Biochemist: The target is the protein component of ribonuclease P from Spirochaetales, part of the enzyme that trims precursor tRNA.

Its sequence is: MGTDLVRTGRFTREERIKRSADIQNLFKTGKRVGVSGAKMFVLPNNTDKNRIAFTLPRGYGNAVERNRSKRVSREAYRYFKAFLNTGYDMIFLVYPGNDSFRTRCAQFRYLCQKAGILSL

The starting minibinder, of 91 residues, is: QYYDDDGGFRFRGTKDEAINFMLSEFESQFDDDDDDEEMVEDVIYFYLDLEEKFEKQSGGADDDEEVVQYLSREEFDEILAEAKEEAKKDQ

A model of the two together, with the target as the first chain:
């Protein structure tokens, strides 16, 4: 029951933000939304595809904890991606705390809803 | 928004304006022809460290308040170097 939803696709290379200039624009002009333990930056990209970067602050944890947390964030994104409006660049930032998949999905869903990109 | 004589940065503006100015300085570190995918995380960590620094410096000022921000050349270089090092750990 806790993971009763199925991933809706792979996280592909085309869904990565590949240029540092695009990250800079996202920070400079993107919409910022927050929830306890997480933040999202969102900016229209004038394409028909979504792109996302997953990040953690410097003091998040050791390499194993950081890799696991980024993997949980990617899995949350993969679950929700079919339900998102397209054409947005996103940065999903997660702070130390509860790193369960259930919590991560709740954070991601809420931030997408606040940003106005959730099409449920 | 201007440099001091020692290469440090003295800036009057909002936190976002100061961060945007520093990101423009960071941008000058790139070659135009580089595949900069590996630098994406460098920029992210640099931004996050700058945000923390200027938040502490502003003493809790509202996001739209103008304050005097200062960042020495040594601090800029240190933040940049730490951001690059942190990005490598995520490889």

What is the site like?

Structural biologist: It spans helices, strands and loops, with target lysines and arginines around a hydrophobic patch that includes I23, F27, F41 and L93. All structures and outcomes here come from comparing computed models, not from measurement.

Biochemist: Round one changes the binder with S24Y in helix 1 and V40H in helix 2. What happens?

Structural biologist: The variant is expected to be a much weaker binder, and it has no reliable pose. Binder V40 had nestled against target K18, R19 and I23, where a larger, polar histidine may fit poorly, though S24Y could also be responsible.

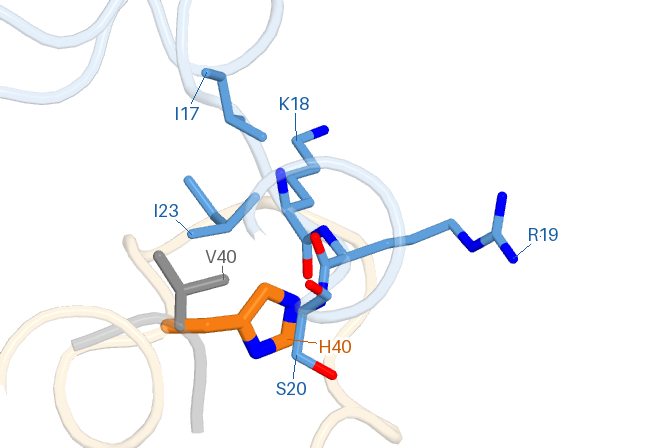
V40H is overlaid on the earlier pose, with the old side chain gray, the new orange, and target residues including K18, R19 and I23 blue. Only one of the repeated predictions is pictured each time, with dashes for its possible hydrogen bonds; the description keeps to bonds found in a majority of the models.

Biochemist: What about D16Q and S24D, both in helix 1?

Structural biologist: This is expected to be a stronger binder, and it becomes the running best. Binder Q16 trades a salt bridge with target R32 for hydrogen bonds to R32 and the F27 backbone. Binder D24 forms a salt bridge with target K28, which serine only grazed. Either could explain the gain.

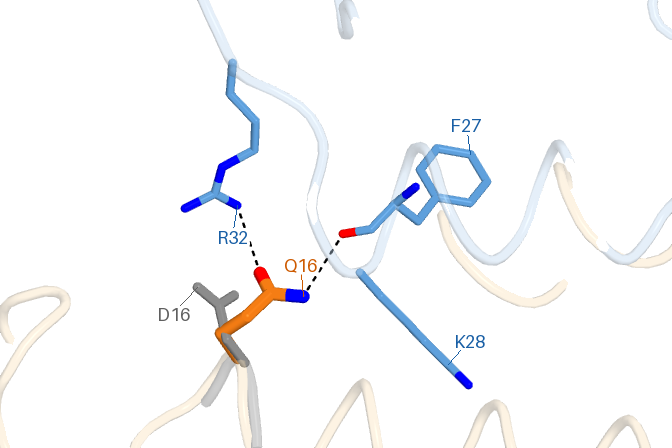
D16Q is shown with target F27, K28 and R32.

Biochemist: And adding Q16M, with E82R and D90H in helix 3?

Structural biologist: A weaker binder is expected. Methionine rests on target R32 without glutamine's hydrogen bonds, arginine brings like charge near target R58, and histidine gives up salt bridges to target R66 and K70. Each plausibly suits this basic surface less well.

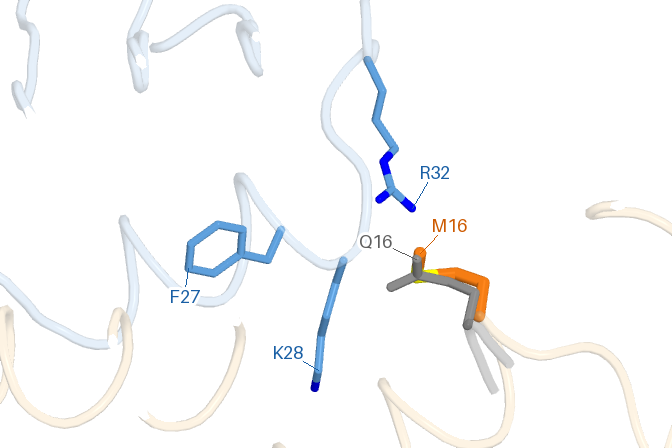
Q16M appears beside target F27, K28 and R32.

Biochemist: How do L23V in helix 1 and E51F in helix 2 fare?

Structural biologist: They are expected to give a weaker binder. Binder position 23 shifts from target K28 to Q24, while phenylalanine lies against target R32, sacrificing a salt bridge to K39. The binder's loop residue D36 also loses its hold on target R19 and S20.

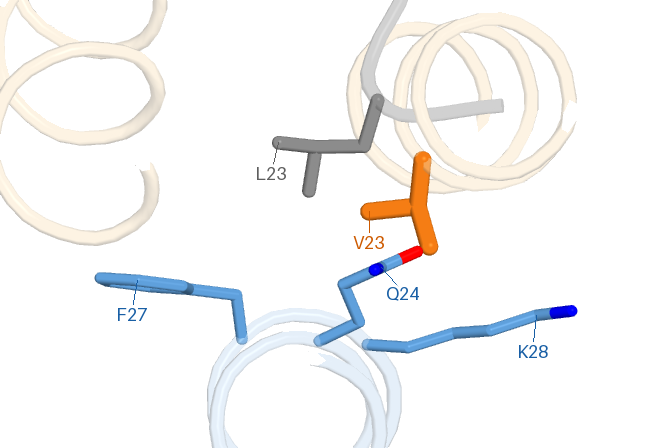
L23V is shown with target Q24, F27 and K28.

Biochemist: What of L23S, with E37Q in helix 2?

Structural biologist: That too is expected to be a weaker binder. Serine still touches target K28, but glutamine reduces the salt bridge with target R16 to a hydrogen bond. The missing charge may matter, though binder D36 again loses its contacts.

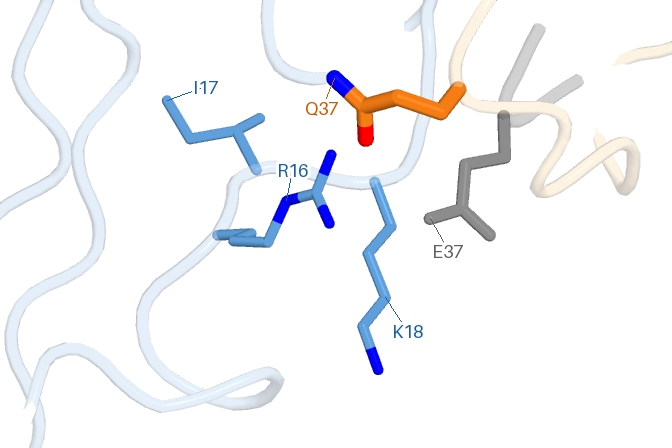
E37Q appears with target R16, I17 and K18.

Biochemist: And N20S in helix 1, with D36P in the loop?

Structural biologist: The expectation is a weaker binder. Serine keeps asparagine's contact with target K28. Proline merely brushes target K18, whereas aspartate lay against R19 and hydrogen-bonded to S20, so the loop may have lost an anchor.

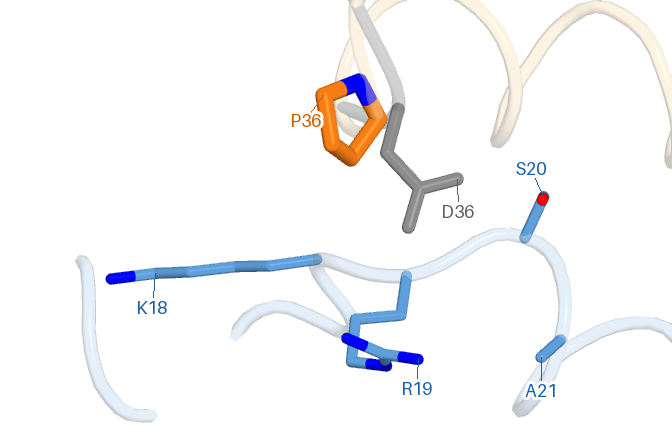
D36P is shown with target K18, R19, S20 and A21.

Biochemist: What do two tyrosines, N20Y and D90Y, do?

Structural biologist: They are expected to make a weaker binder. Binder Y20 still meets target K28. Binder Y90 hydrogen-bonds to target R66, but aspartate's salt bridges disappear, as does one from binder E86 to R66. A neutral ring seems a poor substitute for that charge.

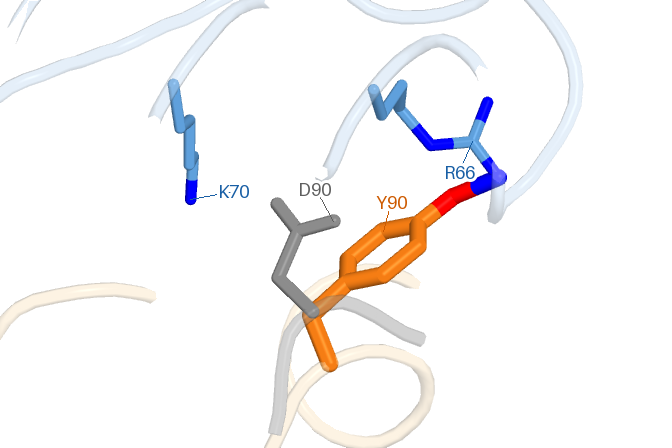
D90Y appears beside target R66 and K70.

Biochemist: Round eight brings E27Q in helix 1, with V43T and D49L in helix 2. The result?

Structural biologist: It is expected to be a stronger binder, and all three changes carry forward. Binder Q27 hydrogen-bonds to target Q24, which glutamate hardly reached. Threonine, similar in shape to valine, stays against target I23 and adds a hydrogen bond to S20. Leucine lies along target R58, which also gains a salt bridge from binder E52. No single change can take the credit.

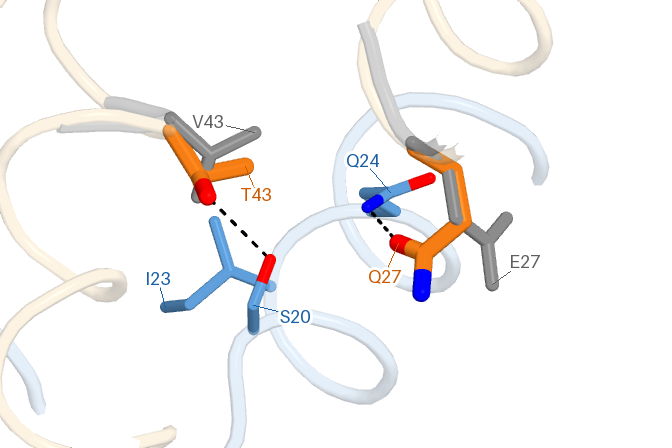
V43T and E27Q are shown with target S20, I23 and Q24.

Biochemist: What follows from D24L and E51K?

Structural biologist: A much weaker binder is expected. Salt bridges to target K28 and K39 vanish, and the new lysine sits near target R32, probably adding repulsion to lost attraction.

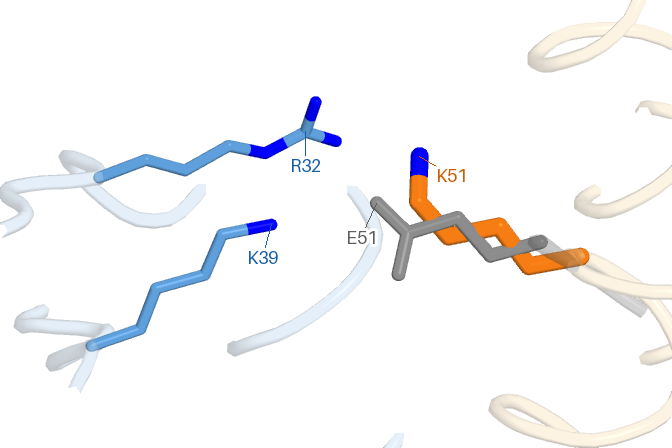
E51K appears with target R32 and K39.

Biochemist: How about N20Y again, now with F30N in the loop?

Structural biologist: This pair is expected to give a far weaker binder, which cannot be placed with confidence. Binder N20 had rested on target K28, while binder F30 had no consistent target contact. Y20 allowed a pose earlier, so F30N or the combination may disturb the binder's shape.

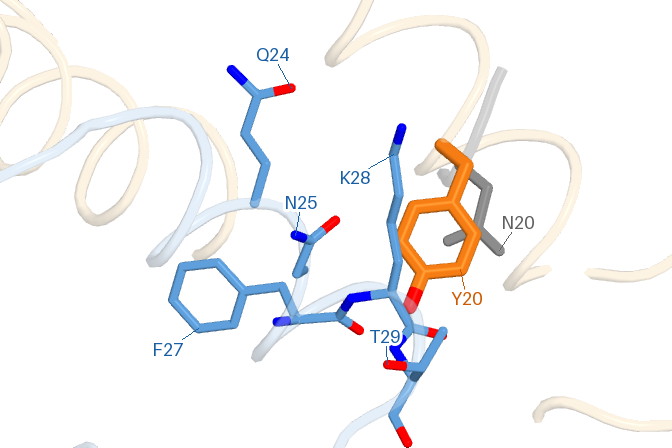
N20Y is overlaid on the earlier pose near target Q24, F27 and K28.

Biochemist: And I44L in helix 2, with K89A in helix 3?

Structural biologist: The variant is expected to be a weaker binder. Leucine keeps isoleucine's contacts with target I23, F27 and T55 and adds I91, while binder position 89 stays off the interface. The contacts don't explain the decline.

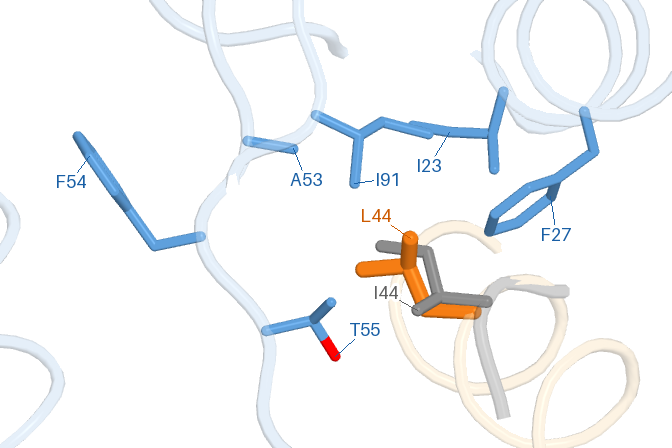
I44L is shown among target I23, F27, T55 and I91.

Biochemist: What about N20V and E37D?

Structural biologist: They are expected to yield a much weaker binder, with no dependable pose. Binder E37 had paired with target R13 and touched K18. The shorter aspartate might not reach, or valine might unsettle helix 1 beside target K28.

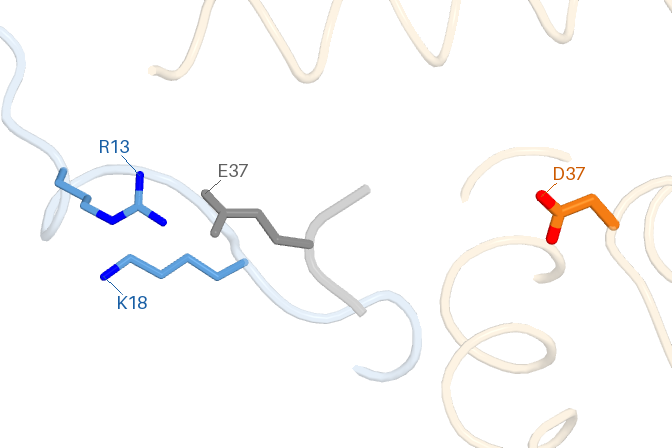
E37D is overlaid on the earlier pose beside target R13 and K18.

Biochemist: And Q69L in strand 3, with E78Q in helix 3?

Structural biologist: This is expected to be a stronger binder, making it the running best. Neither position steadily touches the target, before or after. Elsewhere, binder D35 gains hydrogen bonds to target R19 and S20, while binder E51 loses its bridge to target K39. Any benefit is presumably indirect.

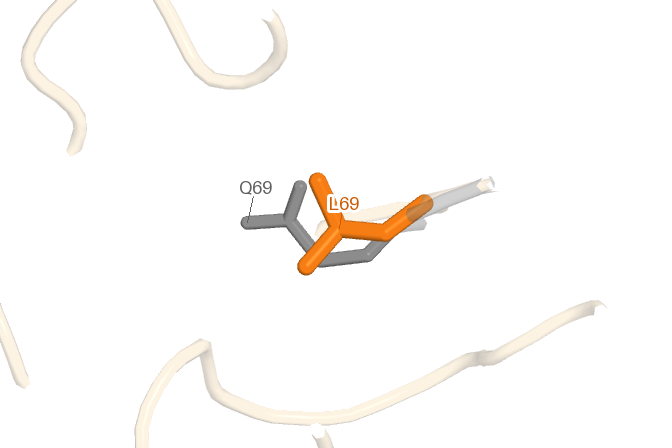
Q69L is shown with no target residue close enough to draw.

Biochemist: What comes of Q16D, with Y47H in helix 2?

Structural biologist: The expectation is a much weaker binder. Aspartate restores the salt bridge to target R32 but loses the bond to F27's backbone. Histidine still touches target F27, yet lacks tyrosine's contact with F41 and hydrogen bond to R32. The smaller ring may cover the patch poorly, although loop contacts also slip.

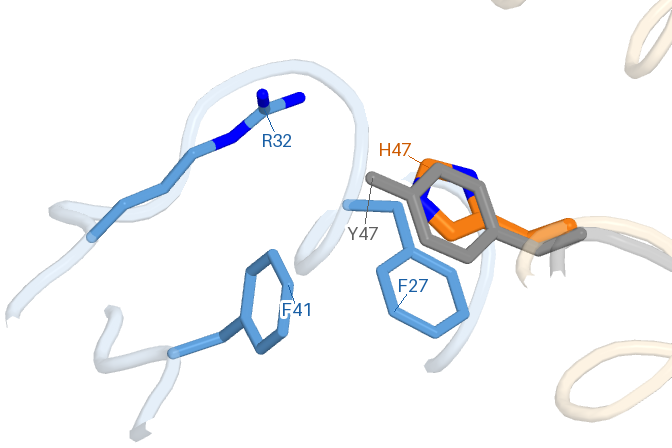
Y47H appears with target F27, R32 and F41.

Biochemist: How do S28K in helix 1 and D34E in the loop compare?

Structural biologist: They are expected to make a stronger binder, and both are kept. Neither the old nor the new residues have lasting target contacts, so the interface offers no explanation.

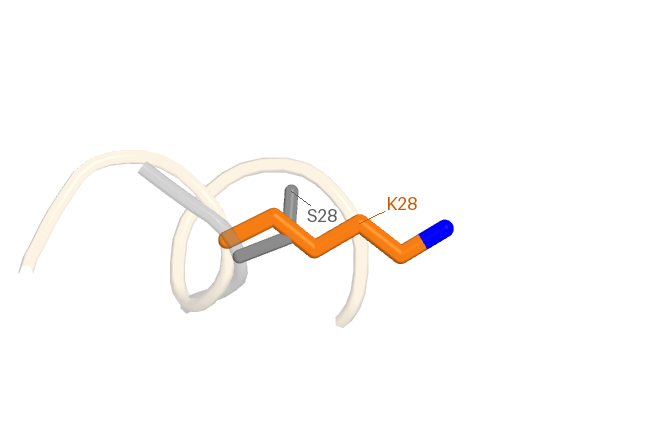
S28K is shown without target residues, none being near enough.

Biochemist: What about E25R in helix 1, D35E in the loop and K53Y in helix 2?

Structural biologist: A weaker binder is expected. Of these positions, only 35 engages the target. Glutamate bridges to target R13 and R19 but forfeits aspartate's hydrogen bonds to the S20 and A21 backbone. The shorter side chain may cap that target helix better.

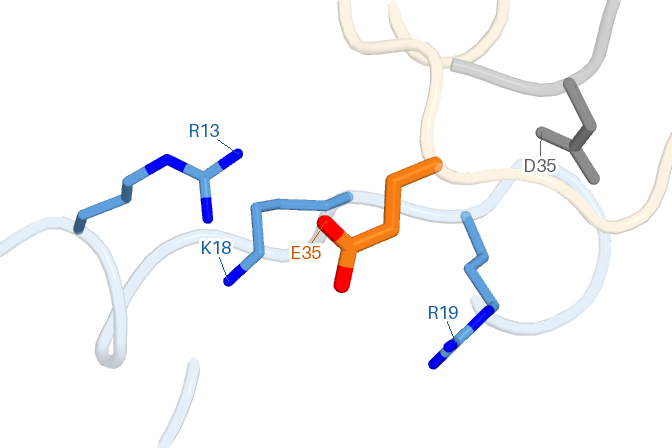
D35E appears with target R13, K18 and R19, the old binder overlaid on the new pose.

Biochemist: And E37K with D90L?

Structural biologist: That is expected to be a weaker binder. Lysine abandons salt bridges to target R13 and R16, and leucine those to target R66 and K70. Both now scarcely reach the target, suggesting that these basic clusters prefer acidic partners.

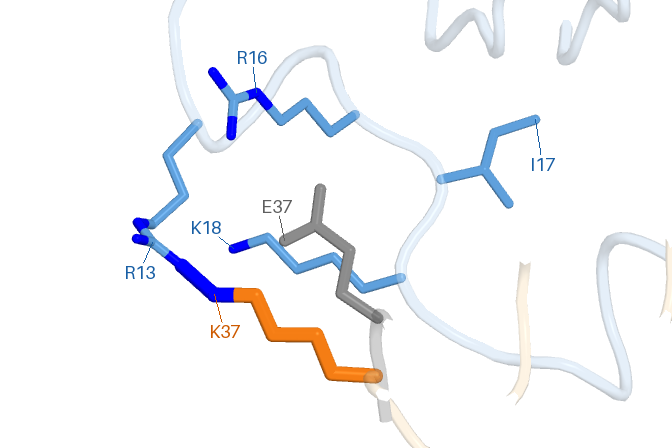
E37K is shown with target R13, R16 and K18.

Biochemist: Which design comes out best overall?

Structural biologist: The one from round fifteen, carrying D16Q, S24D, E27Q, S28K, D34E, V43T, D49L, Q69L and E78Q. It is expected to be a much stronger binder than the start, and its interface is confidently predicted.

Its sequence is: QYYDDDGGFRFRGTKQEAINFMLDEFQKQFDDDEDDEEMVEDTIYFYLLLEEKFEKQSGGADDDEEVVLYLSREEFDQILAEAKEEAKKDQ

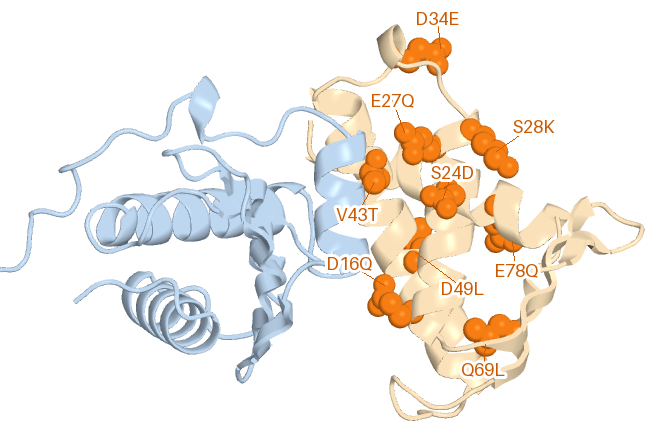
The final complex shows the target in pale blue, the binder in pale orange and side chains differing from the start as orange spheres.

Biochemist: So what does this target want from a binder?

Structural biologist: The predictions favor a hydrophobic center ringed by well-placed acids, though changes came in groups, so individual preferences are inferred. On binder helix 2, compact V40, branched I44, aromatic Y47 and nonpolar L48 cover target I23, F27, F41 and L93. Around them, binder D24 pairs with target K28, binder E37 with target R13 and R16, binder E41 with target K70, and binder D90 with target R66 and K70. A short acid at binder position 35 suits target R19 and the neighboring backbone.

More negative charge is not always favored. The best design uses glutamines at 16 and 27 and threonine at 43 for hydrogen bonds, and leucine at 49 to lie along target R58. The predictions argue against putting positive charges opposite target arginines, removing the acids at 24, 37 or 90, placing histidine at 40 or 47, or disturbing the loop that holds target R19 and S20.